A site built from short strands and their connecting loops poses a mixed chemical problem: a binder must cover nonpolar side chains while accommodating polar groups that would otherwise bond to water. Here the site belongs to a bacterial HigB family toxin from a type II toxin-antitoxin system, and the binder is an 83-residue helical miniprotein.

Target sequence: MNIAGKNLLDEFKKKHADASKWIDNWVADVEGSTWKTPQDIKDKYRSVDFLSNNKVIFDVKGNRYRLEVVVAYNTGSVLVKRIGTHAEYDKWEN

Starting binder sequence: SKAEALKVKVDKAVKKAKKATTDEEAEKTVLLMDNLAKTAKQLSAASDSPGEKAFLSNLLQMLVQATKDLFVKVQAAQAARSQ

Modelled complex:
């Protein structure tokens, strides 16, 4: 998958060093993967939420953080939308 | 044909992607292009014509490239807002 919006992840890692390894592994996994359907994501990420308009929410470091992305399955691209704490996620409008 | 009708929609979507200026416009256009890419794949899978498959493959590649180009613009805008 082609990934955009990595600057948001880089900034988040500066504020939350405990997320850094998970985020680096996630980025490498995305770039090395071909996600054709939501099932391809479920095969690797057991705790993930699928929302309308191809939005996907990943649990980062268990329940500490949430990563929201848009997945274009048929063009092979992922856009990072937001990353935040669980408390911030509860305030996001979807 | 369905493939020619699809080309018209692809050309319009690619043009919209080049003109997109807000994150909302960009996301809507990414989703539009992704749906058109799905249709191109479905039509190609249903076709017995190597020529039609090649035509649809070209449409798919146009959509893939337009999505990548649009995401570069969105990433640049995100970086500017984070400064």

Helix 2 of the binder lies against the target loops containing Asn53 and Asn54 and Tyr73 to Thr75. Helix 3 crosses the target's N-terminal segment and the strand containing Ser77 to Leu79. All structures and outcomes here are computed, and none has been confirmed by experiment. Each variant makes one binder substitution in the template, the best design so far, and is compared with it.

What does Asp34Leu do in helix 2?

Result: A large predicted loss. Binder Asp34 hydrogen-bonds to the backbone of target Tyr73, Asn74 and Thr75, and to the Asn74 side chain. Leucine is similar in size but cannot make these bonds, which probably explains the loss. The variant cannot be placed reliably on the target, so its contacts are unknown.

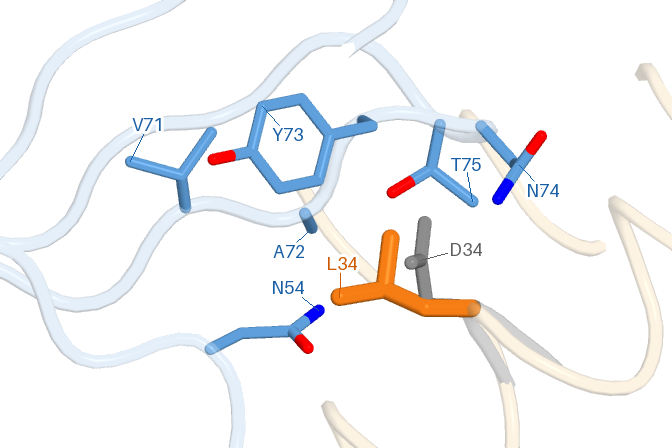
Asp34Leu laid onto the template's pose near target Asn54 and Ala72 to Thr75, with the old side chain gray, the new one orange and target residues blue. The close-ups each come from a single predicted structure, whose polar contacts are dashed; a bond that most other predictions lack is treated as absent in the text.

How does Leu63Ile, in helix 3, fare?

Result: It outperforms the starting design in silico and becomes the template. Either side chain only grazes target Thr75, but contacts shift elsewhere. Binder Glu27 and Leu31 gain target Val70, and binder Phe71 gains target Ile3. Meanwhile, binder Val64 and Thr67 ease away from target Thr75, and binder Lys68 from target Asn2. Branching nearer the backbone may alter how the helices settle on the site.

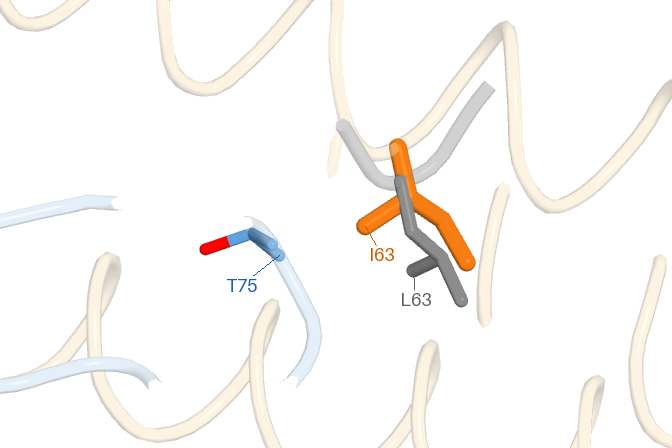
Leu63Ile with target Thr75.

What follows from Leu31Ile in helix 2?

Result: Predicted affinity falls. Binder Leu31 rests against target Asn53, Asn54 and Val70, whereas isoleucine only brushes target Asn54 and Lys55. A new salt bridge between binder Glu27 and target Lys55 does not make up the difference. Since the two residues are isomers, this patch appears to select for shape.

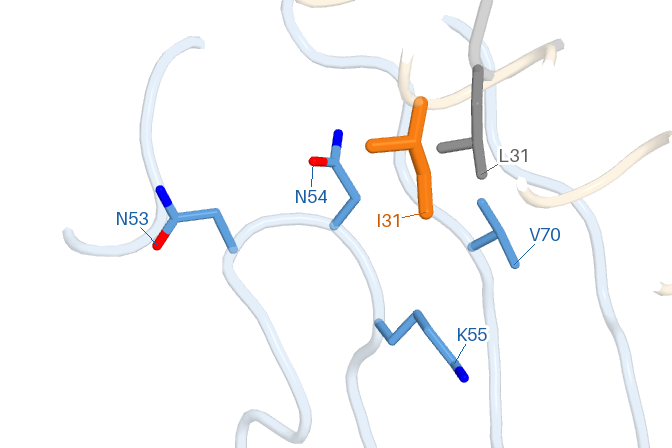
Leu31Ile with target Asn53, Asn54, Lys55 and Val70.

How does Asp34Asn compare with the template?

Result: It is predicted to be neutral, and aspartate stays. Asparagine keeps the hydrogen bonds to target Tyr73 and Asn74 but loses those to target Asn54 and Thr75. Other contacts shift too, including a new salt bridge from binder Glu27 to target Lys55. Set beside the leucine variant, this suggests that hydrogen bonding to the loop matters more than negative charge.

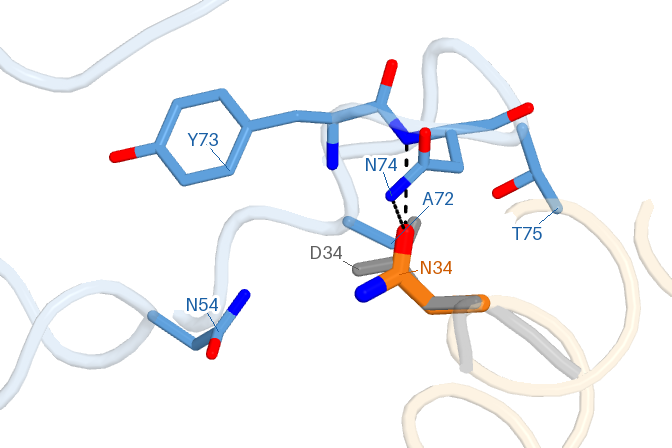
Asp34Asn with target Asn54 and Ala72 to Thr75.

What is the effect of Met33Leu in helix 2?

Result: A predicted loss. Both residues make only glancing contact with target Thr75, so the contacts do not explain it. Flexible methionine may fit better within the binder itself.

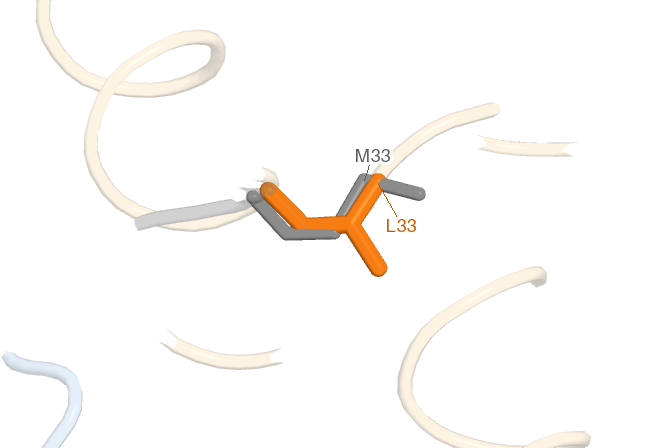
Met33Leu, with no target residue near enough to be drawn.

What happens with Val64Ile in helix 3?

Result: Predicted affinity is essentially unchanged, and valine is retained. Binder Val64 only skims target Thr75 in this template, and isoleucine does the same despite its extra carbon.

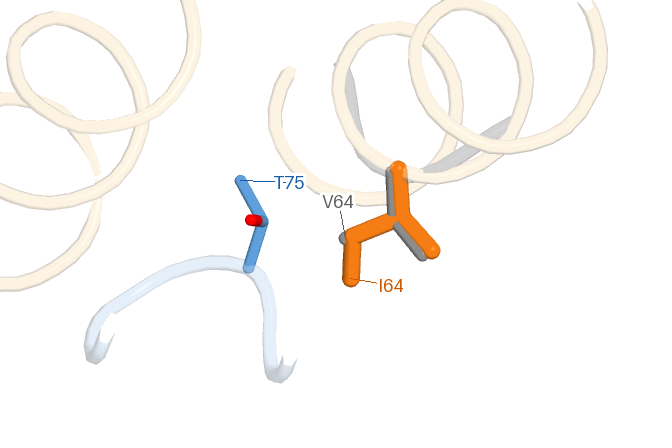
Val64Ile beside target Thr75.

How does Lys38Tyr, in helix 2, perform?

Result: It matches the template in silico and is not carried forward. Tyrosine lies against target Asn74, as lysine does. The ring seems able to stand in for lysine's long chain, which suggests that the positive charge is dispensable.

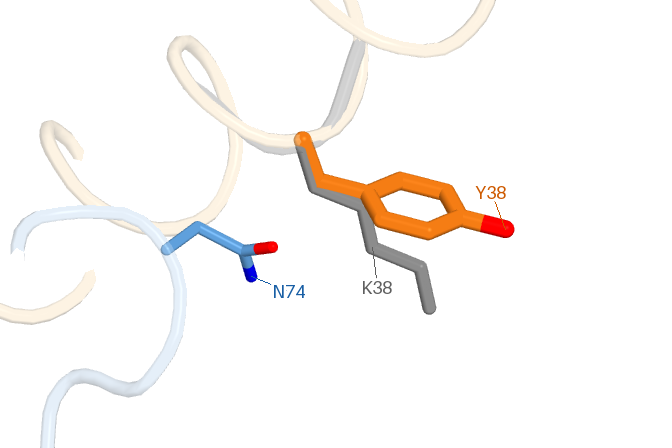
Lys38Tyr beside target Asn74.

What does Val30Met do in helix 2?

Result: No appreciable predicted change, so the template stands. Binder Val30 scarcely reaches target Ala72 and Leu79, while methionine spreads across target Val70, Ala72, Ser77, Val78 and Leu79. The cost of ordering a flexible side chain may cancel the benefit of covering this largely nonpolar patch. More contact does not guarantee a better design.

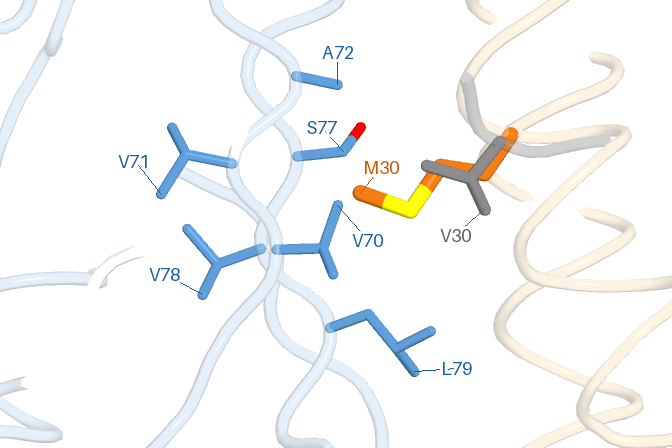
Val30Met with target Val70 to Ala72 and Ser77 to Leu79.

What comes of Ala79Gln, near the end of helix 3?

Result: The substitution is predicted to be neutral and is not kept. Alanine and glutamine both sit at the fringe of target Asn7, and the added amide finds no hydrogen-bond partner on the target.

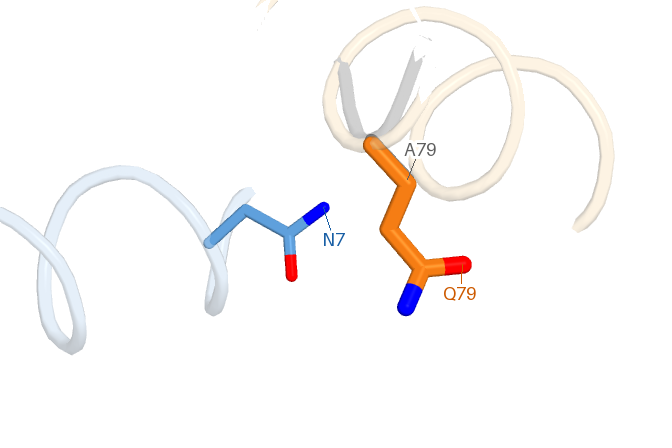
Ala79Gln near target Asn7.

How does Lys38Ile fare?

Result: Predicted affinity falls sharply. Isoleucine still contacts target Asn74, as lysine does, so the contacts offer no explanation. Loss of charge alone is unlikely to be the cause, because tyrosine is tolerated. Isoleucine's branching next to the backbone, or its lack of a polar tip, may suit this position poorly.

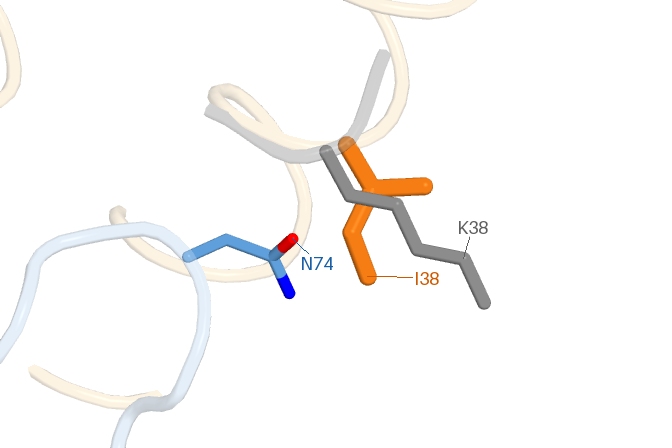
Lys38Ile beside target Asn74.

What is the effect of Lys68Asn in helix 3?

Result: The variant underperforms in silico. Binder Lys68 has only marginal contact with target Asn2, whereas asparagine hydrogen-bonds to it, and binder Gln78 gains contact with target Asn7. These additions do not account for a loss. Asparagine's low helix propensity may cost more than the new bond returns.

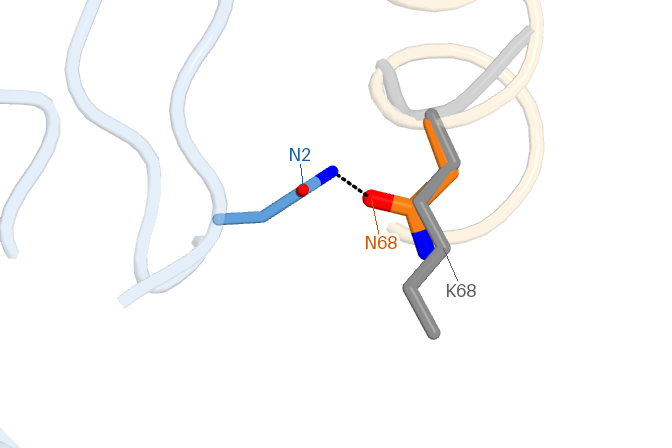
Lys68Asn with target Asn2.

What follows from Gln78Leu in helix 3?

Result: It is predicted to be deleterious. Binder Gln78 rests on target Gly5, and leucine extends that contact to target Asn7 and Leu8. The wider contact leaves the loss unexplained, although a purely nonpolar side chain may be a poor neighbor for the backbone and amide groups here.

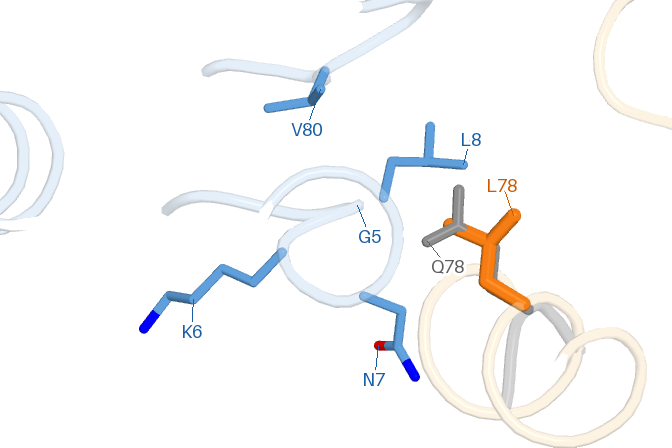
Gln78Leu with target Gly5 to Leu8 and Val80.

How does Val74Phe, in helix 3, compare?

Result: Predicted affinity drops. Binder Val74 lightly touches target Ala4 and Leu79, and phenylalanine makes fuller contact with the latter. No lost interaction elsewhere accounts for the outcome, but the ring may be awkward to accommodate one helical turn from binder Phe71.

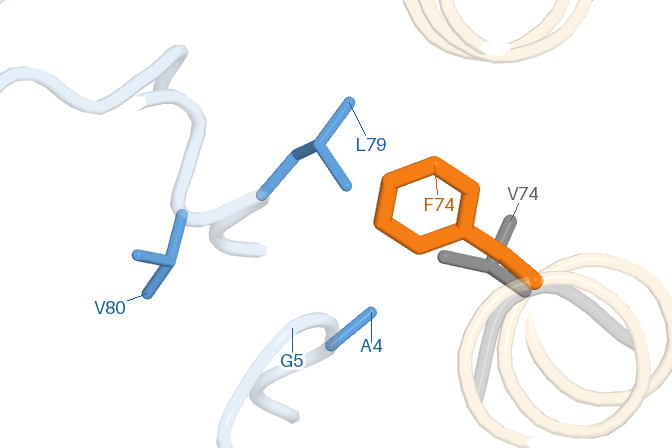
Val74Phe with target Ala4, Gly5, Leu79 and Val80.

What happens with Gln75Trp in helix 3?

Result: A large predicted loss. Binder Gln75 sits against target Ala4 and hydrogen-bonds to the backbone of target Gly5 and Lys6. Tryptophan trades these interactions for contact with target Ile3 and Lys6, and binder Phe71 loses target Leu79. The bulky indole seems both to forfeit the backbone bonds and to disturb neighboring packing.

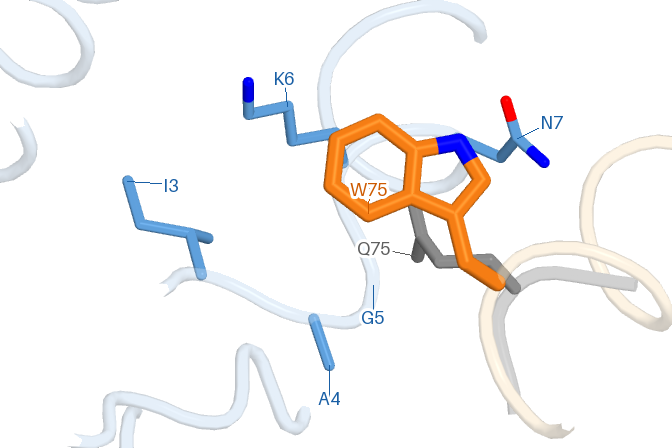
Gln75Trp with target Ile3 to Asn7.

How does Ala79Leu perform?

Result: It underperforms the template in silico. Leucine, like alanine, hardly meets target Asn7, so the contacts reveal no cause. Glutamine is tolerated here, which points to exposed hydrophobic surface as a likelier problem than size.

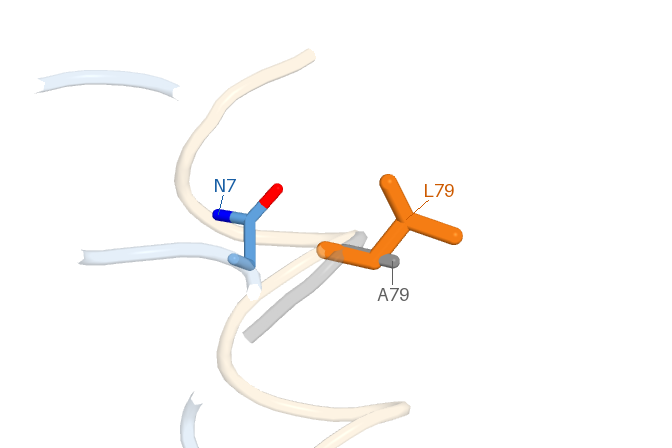
Ala79Leu near target Asn7.

What does Gln75Asp do?

Result: Predicted affinity rises, and this variant, which also carries Leu63Ile, becomes the template. Aspartate preserves the contact with target Ala4 and the bond to the backbone of target Gly5. It gives up the bond to target Lys6 and gains a backbone hydrogen bond with target Asn7, which binder Gln78 now also contacts. Target Lys6 and Asn7 begin a helix, where free backbone NH groups commonly favor a short, negatively charged acceptor, and that may underlie the gain.

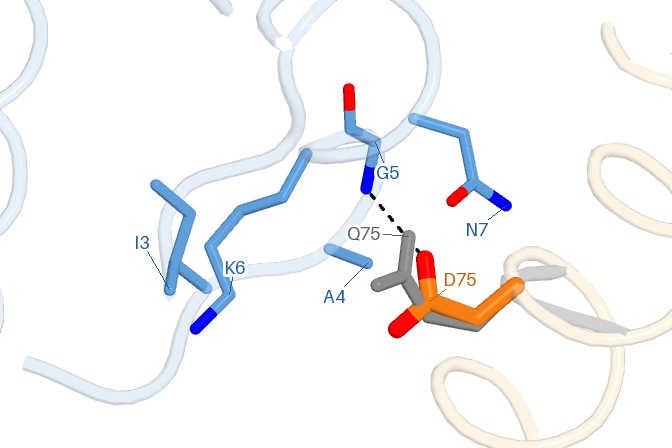
Gln75Asp with target Ile3 to Asn7.

How does Val64Ile fare in the template containing Asp75?

Result: It is again predicted to be neutral, and valine stays. Binder Val64 now rests against target Thr75, while isoleucine touches it only lightly. The same outcome in two backgrounds suggests that this position hardly distinguishes between them.

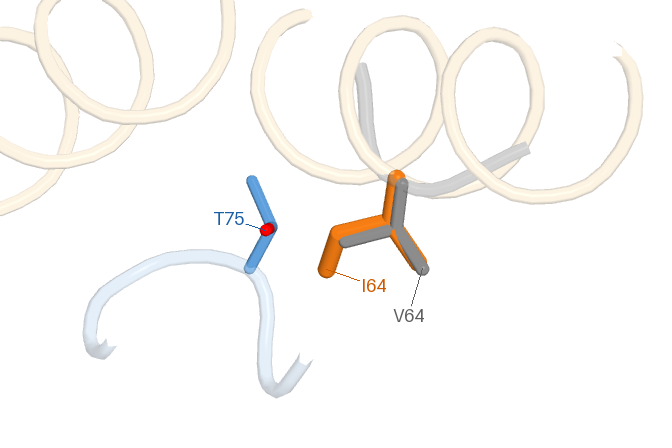
Val64Ile with target Thr75.

What is the effect of Ala79Ser?

Result: Predicted affinity holds steady, and alanine is retained. Serine stays at the edge of target Asn7, as alanine does. This agrees with the glutamine variant: polar residues appear acceptable here but add nothing.

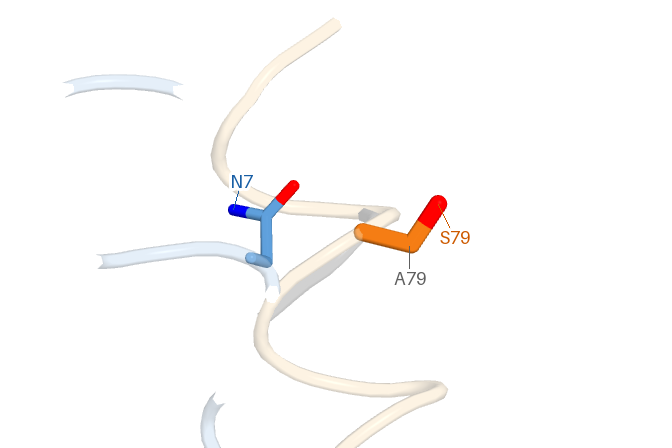
Ala79Ser near target Asn7.

What follows from Phe71Val in helix 3?

Result: It is predicted to be strongly deleterious. Binder Phe71 spans two target strands, covering Asn2 to Ala4 and Ser77 to Leu79, while valine reaches only target Ala4. Binder Asp34 also loses its bond to target Asn54, and binder Asp75 and Gln78 lose their interactions with target Asn7. New contacts from binder Val30 to target Leu79 and binder Thr67 to target Thr75 do not compensate. The ring probably both covers the strands and helps seat the polar contacts on either side.

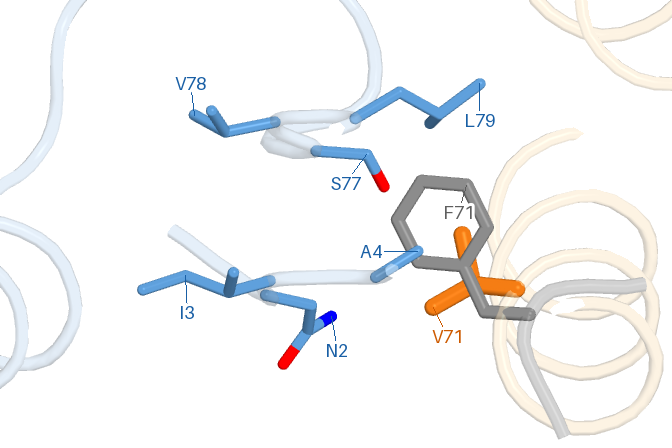
Phe71Val with target Asn2 to Ala4 and Ser77 to Leu79.

The best design overall is Leu63Ile + Gln75Asp, a large predicted gain over the start, with a confidently modelled interface.

Final binder sequence: SKAEALKVKVDKAVKKAKKATTDEEAEKTVLLMDNLAKTAKQLSAASDSPGEKAFLSNLLQMIVQATKDLFVKVDAAQAARSQ

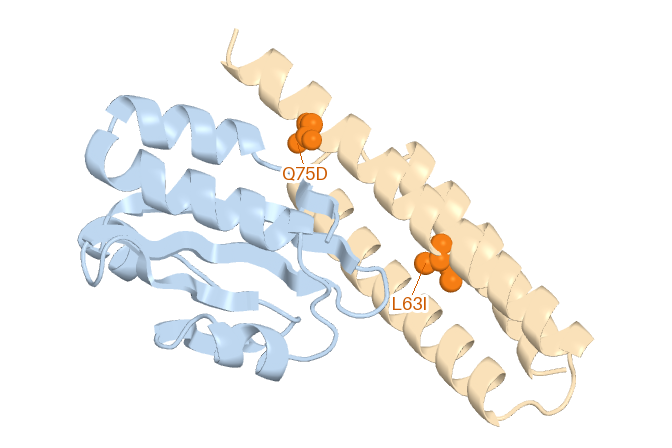
The final complex, with the target pale blue, the binder pale orange and the side chains changed by Leu63Ile + Gln75Asp as orange spheres.

For this target, the predictions favor a large nonpolar contact flanked by two compact polar side chains that bond to the target's backbone. Binder Phe71 supplies the first, lying across two strands. Aspartate or asparagine at binder position 34 engages the loop around target Asn74, and aspartate at binder position 75 does better than glutamine beside target Gly5. In support, binder Leu31 fits against target Asn53, Asn54 and Val70, and lysine or tyrosine at binder position 38 lies along target Asn74. Isoleucine is preferred to leucine at binder position 63, apparently through an indirect effect. Binder Glu27 pairs with target Lys81 and binder Lys41 bonds to the backbone of target Asn74, though no variant tests either.

The predictions weigh most heavily against shrinking binder Phe71 to valine, replacing the backbone-bonding residues with leucine at 34 or tryptophan at 75, and placing isoleucine at 38. They also disfavor isoleucine at binder position 31, asparagine at 68, phenylalanine at 74 and leucine at 33, 78 or 79. Overall, they favor keeping the aromatic contact and satisfying the target's backbone groups over adding hydrophobic bulk around them.